Client: Which surface of the target does the binder cover?

Consultant: The site is a stretch of beta strands and neighbouring loops on pyridoxamine 5'-phosphate oxidase from Actinomycetes. All structures and binding effects here are model predictions, so experiments might show something different.

Client: The target sequence is: MADWQTFAAAAPSLADRVRTRFTSAESHILATLRRDGSPRVSGSEVNFQGTSLYIGSMSNAVKARDLLRDPRFALHAHPGDPTTDGDAKLAGLATEVTDPVLVAQIVGGGEQSGGEPGGGEGSGGEGSGGEQGGGEQAVEEQSHLFHLDIREAALTWVADNTLFVESWKEGRGLVRFARPDNGPAIRTDLD

The starting design, a 65-residue minibinder, is: GKSILEEYREYAEKFADKFRKNLENVEYDVIKVDGEYFLVISFEIEGEKFDSIFSLASIKRLFNR

Computed backbone of the complex, before any changes:
């Protein structure tokens, strides 16, 4: 499975543009699966830390329960301008980070997501020192952290009277489709 | 006067026409979420299916330049 670093090494230009879309807004669209397999859509922030991509969730969030049962996700960047921004999507597997040392390291990396209330005091986590989430026994008060393995990525945009789609899939590689207004679509394998 | 939805549907149609020119199975709809309007568009290139969501406010600005 390809983590963010593996995807980015395979498709560096696409990864940069996808990252830009996911850092241009605070909240994005996450699709997860209900117990009966039907889709659920919810808001989600993203966390780029080091060479990996994560999503976090408050304890008892329904999206977290979905992912703990079935790790498949799709993630769509907040929609934007078709010419300057493009439309970015990721899909793959979201696996919970369970090592408490690693969780503390990643969460303690200092990201502020900007504005989600956090039912508790939302203060700068590591700064609390002794408040490691109120103890391990408070499972329903615990946050969840999910590491994203990337199986698919796509960016769609319009430039110079041409529609572009760049599509990367693990195992297939990177393909660009270019469709000018006055000609046929051209496929280019970019790996 | 046109309603805001009618205006955005006109911009959606204009934008979708760029897709239809040389792409297969182009379909679109306009949705409203929290007071913002979005174009949802699907299409095919060489048998591969894609879909995207774009801001209609941004599309409107594109056509009003």
């Amino acid at each position: 499975m390809a983590d963010w670093q593996t995807f980015a090494a395979a498709a560096p230009s696409l990864a940069d543009r996808v990252r830009t879309r996911f850092t241009s807004a605070e909240s994005h669209i996450l699709a997860t699966l209900r117990r009966d397999g039907s889709p659920r859509v919810s808001g989600s922030e993203v966390n780029f830390q080091g060479t990996s991509l994560y999503i976090g969730s408050m304890s008892n969030a329904v999206k977290a329960r979905d992912l703990l049962r079935d790790p498949r996700f799709a993630l769509h960047a907040h929609p934007g301008d078709p010419t300057t921004d493009g439309d970015a999507k990721l899909a793959g597997l979201a696996t919970e980070v369970t090592d408490p040392v690693l969780v503390a390291q990643i969460v303690g990396g200092g990201e502020q997501s900007g504005g989600e209330p956090g039912g508790g005091e939302g203060s700068g986590g590591e700064g609390s020192g002794g408040e490691q989430g109120g103890g391990e026994q408070a499972v329903e008060e615990q946050s969840h952290l999910f590491h994203l393995d990337i199986r698919e990525a796509a960016l769609t945009w319009v430039a110079d009277n041409t529609l572009f789609v760049e599509s990367w899939k693990e195992g297939r590689g990177l393909v660009r489709f270019a469709r000018p207004d006055n000609g046929p679509a051209i496929r280019t394998d970019l790996d | 006067g046109k309603s805001i939805l009618e205006e955005y549907r006109e911009y959606a149609e204009k934008f979708a026409d760029k897709f239809r020119k040389n792409l297969e199975n182009v379909e679109y709809d306009v949705i409203k979420v929290d007071g913002e309007y979005f174009l949802v568009i699907s299409f095919e290139i060489e048998g591969e299916k894609f879909d995207s969501i774009f801001s209609l406010a941004s599309i409107k600005r594109l056509f009003n330049r």

What happens with E48→Q and F54→P, both in the binder's third strand?

Consultant: Predicted affinity decreases, so the start remains the incumbent, meaning the best design so far. Neither design has a reliable placement on the target, so contacts cannot explain this. Proline lacks a backbone NH and may disrupt the strand, but the two substitutions are not tested separately.

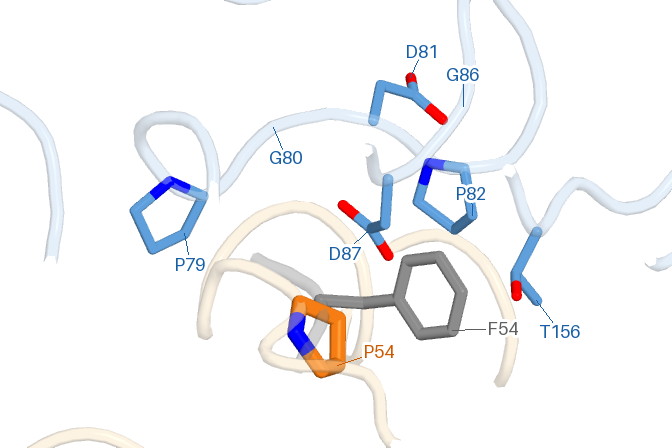
F54→P is shown with the old side chain in gray, the new one in orange, and target residues including P82, G86, D87 and T156 in blue. These views use one predicted model apiece and draw its polar contacts as dashes; the text follows the consensus of the predictions, so the two can differ.

Client: And E48→I with D51→Q, in the same strand?

Consultant: Predicted affinity stays about the same. Two negative charges go, but the binder's position remains uncertain, and neither substitution is kept.

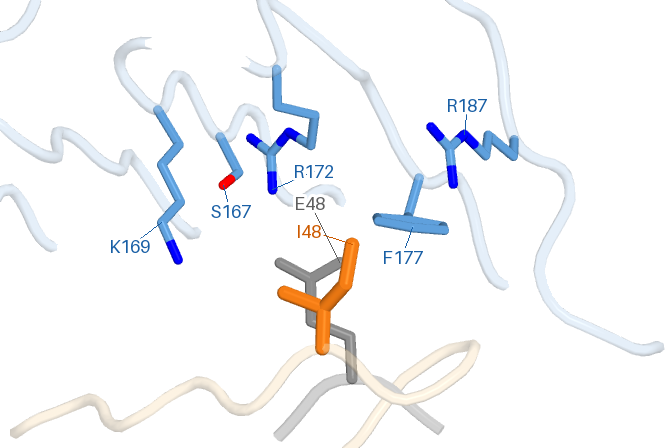
E48→I is shown with target S167, K169, R172, F177 and R187.

Client: What about L62→Y, in the second helix?

Consultant: This mutant is expected to bind about as well as the incumbent. The tyrosine rests against target T83 and V158, though there is no dependable leucine placement to compare it with. L62 stays.

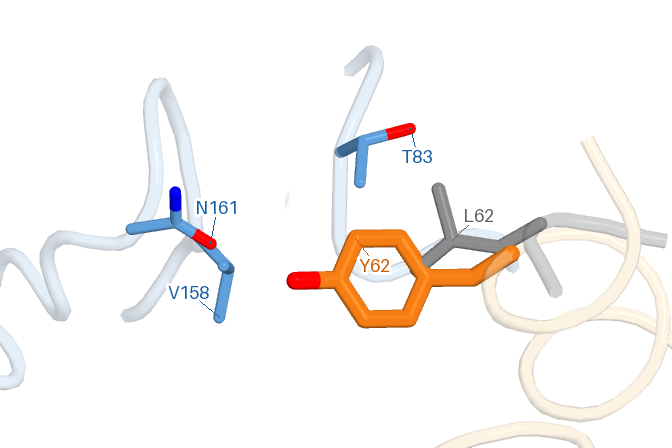
L62→Y is shown with target T83, V158 and N161.

Client: How does S55→A, in the third strand, fare?

Consultant: It leaves predicted affinity essentially unchanged and is not kept. The alanine, lacking serine's hydroxyl, only grazes target P79 and G80.

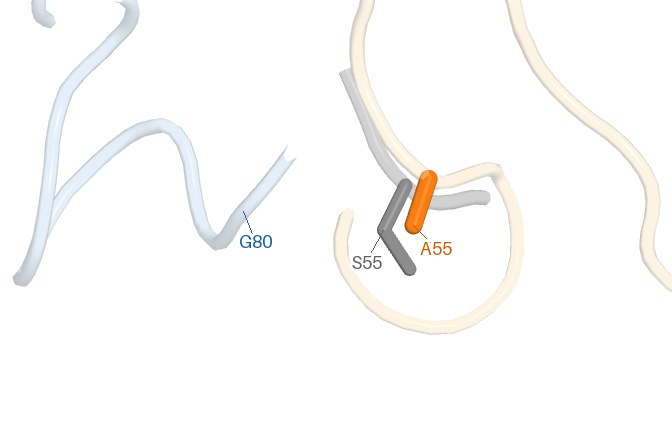
S55→A is shown with target G80.

Client: What of K21→R in a loop, with S58→M in the second helix?

Consultant: Predicted affinity holds level, and the incumbent stands. One substitution preserves a positive charge and the other adds a longer, nonpolar side chain, but no trustworthy binding arrangement emerges.

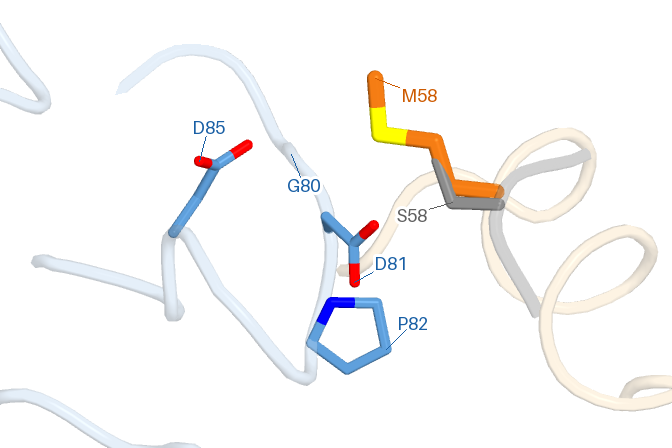
S58→M is shown with target G80, D81, P82 and D85.

Client: And F43→H, in the second strand?

Consultant: This is expected to be a weaker binder, so F43 stays. A smaller, more polar ring may pack less well, although there are no reliable contacts to check that against.

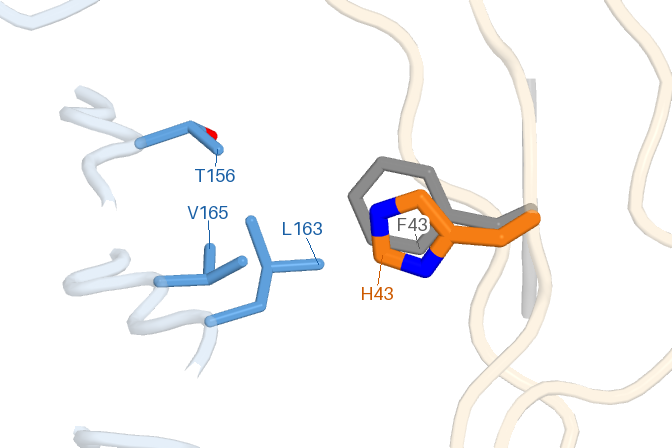
F43→H is shown with target T156, L163 and V165.

Client: What does F15→L do in the first helix?

Consultant: Predicted affinity decreases, and F15 is retained. Leucine is still hydrophobic, so the ring's size or flat shape may matter, but neither design is placed firmly enough to tell.

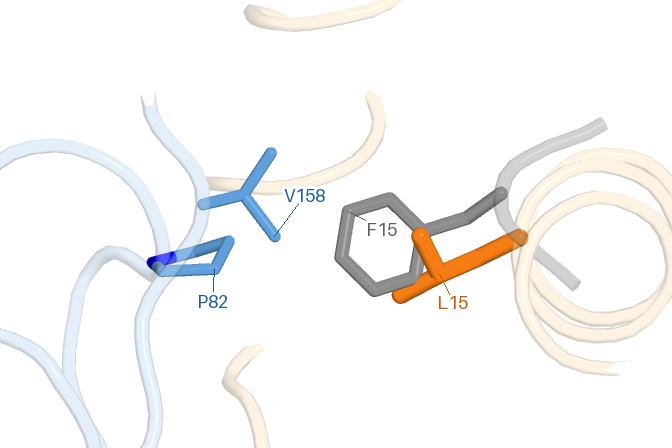
F15→L is shown with target P82 and V158.

Client: How about F50→Y, in the third strand?

Consultant: There is no real change in predicted affinity. The added hydroxyl seems tolerated, but the binding position is still unresolved and the mutant is set aside.

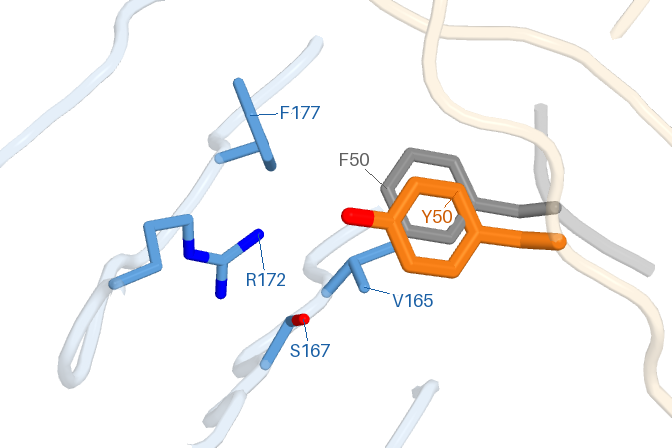
F50→Y is shown with target V165, S167, R172 and F177.

Client: And F50→W?

Consultant: That mutant is expected to be a weaker binder, leaving the start as the incumbent. Since tyrosine is tolerated, tryptophan's double ring may be too bulky, an inference with no dependable contacts behind it.

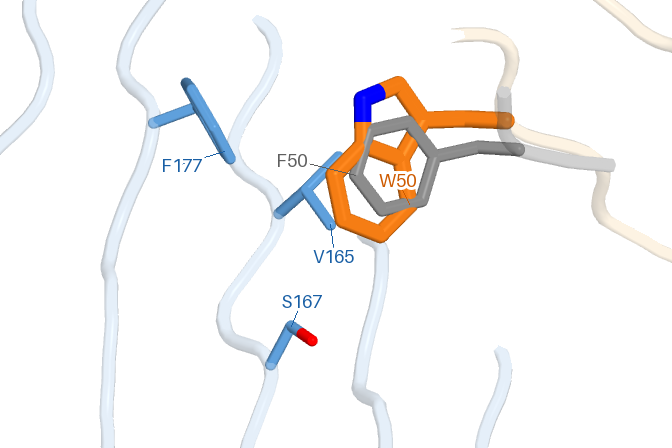
F50→W is shown with target V165, S167 and F177.

Client: What about R20→T, in the loop after the first helix?

Consultant: Predicted affinity increases greatly, and this mutant becomes the incumbent. The binder now has a defined position, yet T20 only brushes target L163 and R179, so its own contacts hardly explain the gain. Removing arginine may be what helps, since a long, positive side chain could crowd or repel target R179.

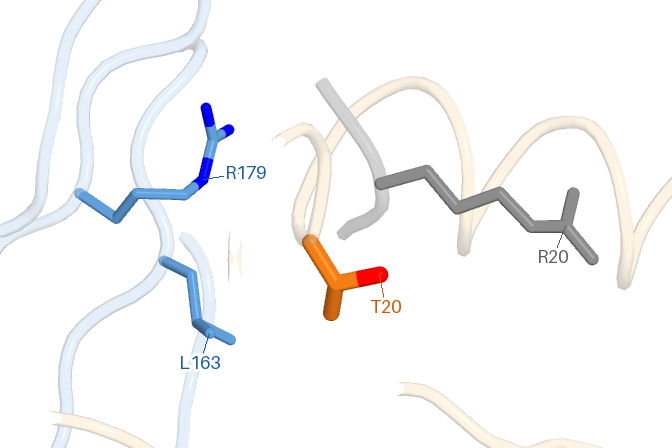
R20→T is shown with target L163 and R179.

Client: On that background, what do F19→I in the first helix and D51→E in the third strand do?

Consultant: Predicted affinity decreases, and both are dropped. I19 keeps phenylalanine's contact with target V158 and its backbone hydrogen bond to R179, but loses N161. E51 preserves the salt bridge and backbone hydrogen bond to target K89. Elsewhere, binder F15 loses target V158, and binder F54 loses target G86. Looser packing is a plausible cause, though neither substitution can be singled out.

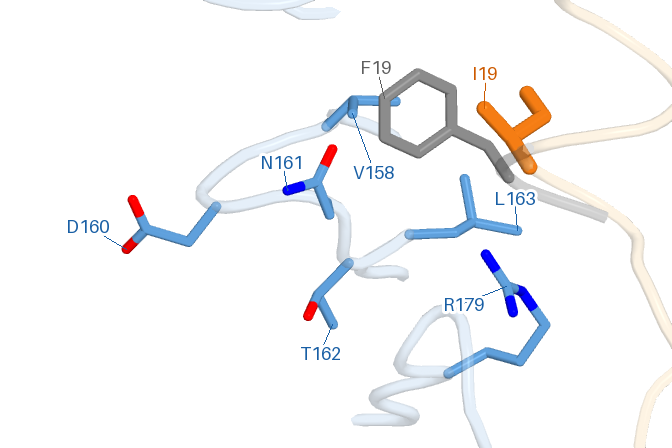
F19→I is shown with target residues including V158, N161, L163 and R179.

Client: And S52→H with I53→T, in the third strand?

Consultant: The result is expected to be a weaker binder, so the incumbent stays. Like serine, H52 hydrogen-bonds to target D87 and T156, and it adds packing against K89 and T156. T53 retains target P79 and the backbone hydrogen bond to D87, but loses isoleucine's contact with H76. The cost could come from crowding at 52, less hydrophobic surface at 53, or both.

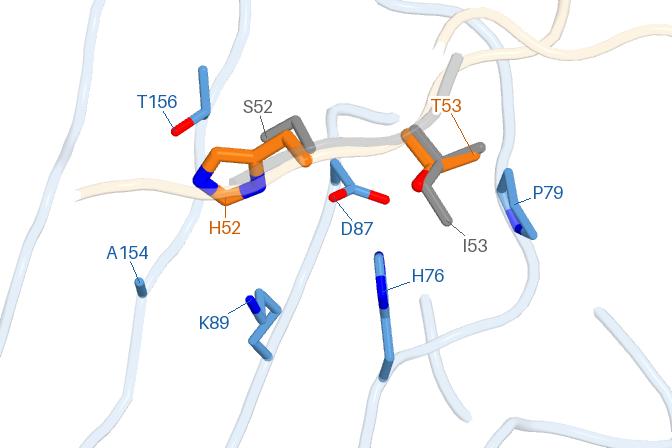
S52→H and I53→T are shown with target residues including H76, P79, D87, K89 and T156.

Client: What happens with F19→L and the loop substitution E46→L?

Consultant: Predicted affinity decreases sharply, and neither is kept. L19 still bonds through its backbone to target R179, but lies against L163 instead of V158 and N161. L46 keeps target F177 and R187 as neighbours and adds A185 and I186, but cannot form glutamate's salt bridge with R187.

Binder E48 also trades a hydrogen bond to target S167 for contact with F177, while binder F15 and F54 again lose target V158 and G86, respectively. The missing charge pair and disturbed aromatic packing may both contribute.

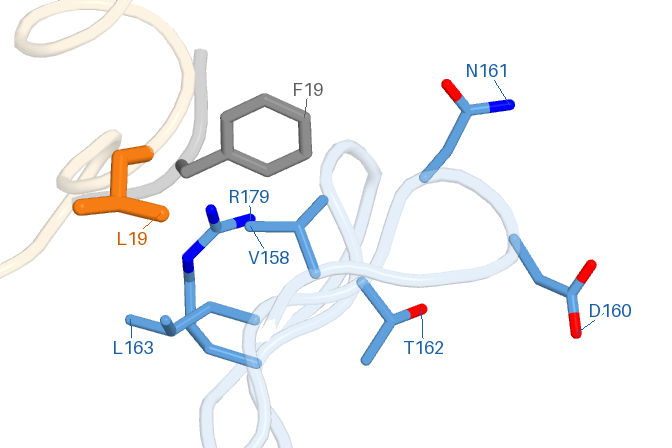
F19→L is shown with target residues including V158, N161, L163 and R179.

Client: What about F38→A in the second strand, together with S52→A?

Consultant: This mutant is expected to be a stronger binder and becomes the incumbent, carrying T20 with it. A38 still touches target P79. A52 gives up serine's hydrogen bonds to target D87 and T156 but packs against both, and binder D51 loses its backbone hydrogen bond to target K89.

Meanwhile, binder V33 gains target I29 and P79, and binder D34 gains target H78. Smaller side chains may let the binder's sheet settle closer, outweighing the lost bonds, but the credit belongs to the pair.

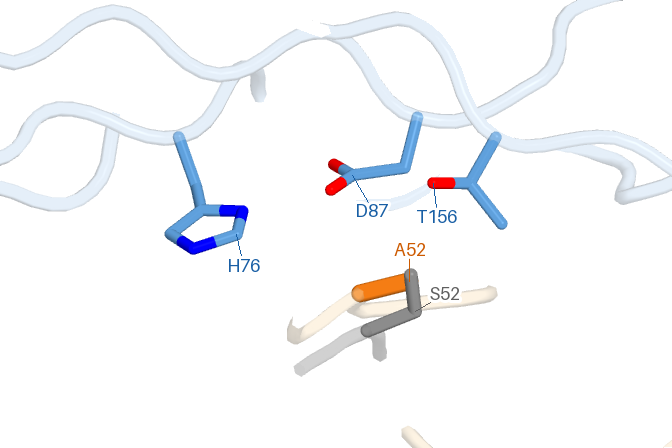
S52→A is shown with target H76, D87 and T156.

Client: And F15→H, in the first helix?

Consultant: It is expected to be a much weaker binder, so F15 stays. Phenylalanine sits against target P82 and V158, whereas histidine makes no lasting contact. Binder K18 loses its hydrogen bond to target N161, and binder F19 loses its packing there.

New contacts appear, from binder N22 to target G183 and P184, plus a salt bridge from binder R61 to target D81. This suggests that the binder shifts once a hydrophobic anchor is gone, without making up the loss.

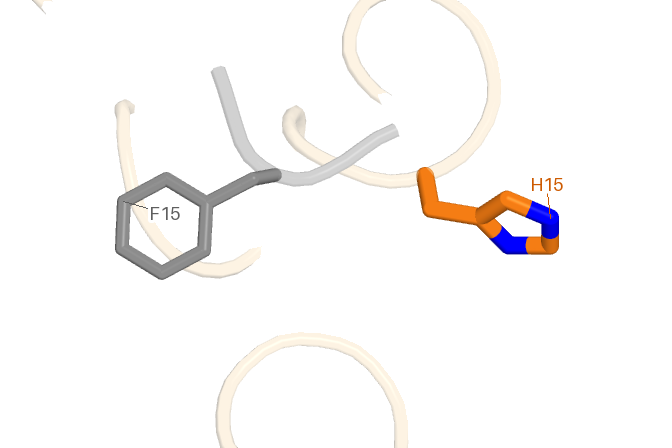
F15→H is shown with the old binder laid onto the new pose and no target residue near enough to draw.

Client: Which design is best overall?

Consultant: The one carrying R20→T, F38→A and S52→A. It is expected to be a far stronger binder than the start, and its interface is confidently modelled. Its sequence is: GKSILEEYREYAEKFADKFTKNLENVEYDVIKVDGEYALVISFEIEGEKFDAIFSLASIKRLFNR

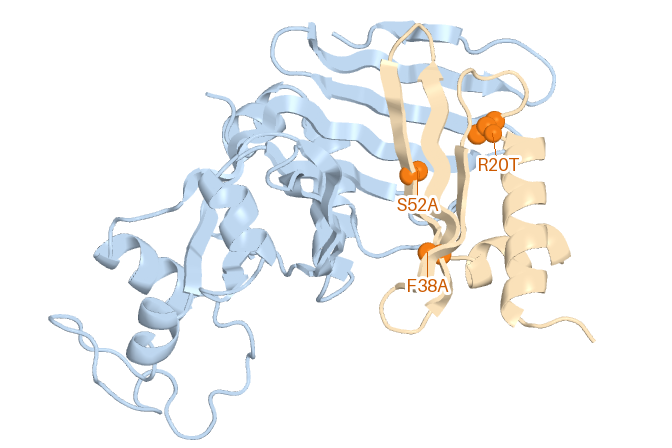
The whole final complex is shown with the target in pale blue, the binder in pale orange, and side chains that differ from the start as orange spheres.

Client: So what does this target want from a binder?

Consultant: The predictions favor broad hydrophobic contact, led by aromatic rings. Binder F15 and F19 cover target V158, with F15 also reaching P82. Binder F43, I45 and F50 cover the patch around target L163, V165 and F177. Binder V33, I53, F54, I59 and L62 line the target loop bearing P79, P82 and T83.

Acidic side chains complement the target's positive ones: binder E46 pairs with target R187, E48 with K169 and R172, and D51 with K89. Backbone hydrogen bonds tie binder K18 and F19 to target R179, and binder S55 to target G80. The predictions also favor threonine over arginine at binder position 20, and alanines at 38 and 52 together.

They disfavor leucine or histidine at 15, histidine at 43 and tryptophan at 50. Aliphatic residues at 19, leucine at 46, histidine at 52, threonine at 53 and proline at 54 also look risky, although each appears only alongside another substitution.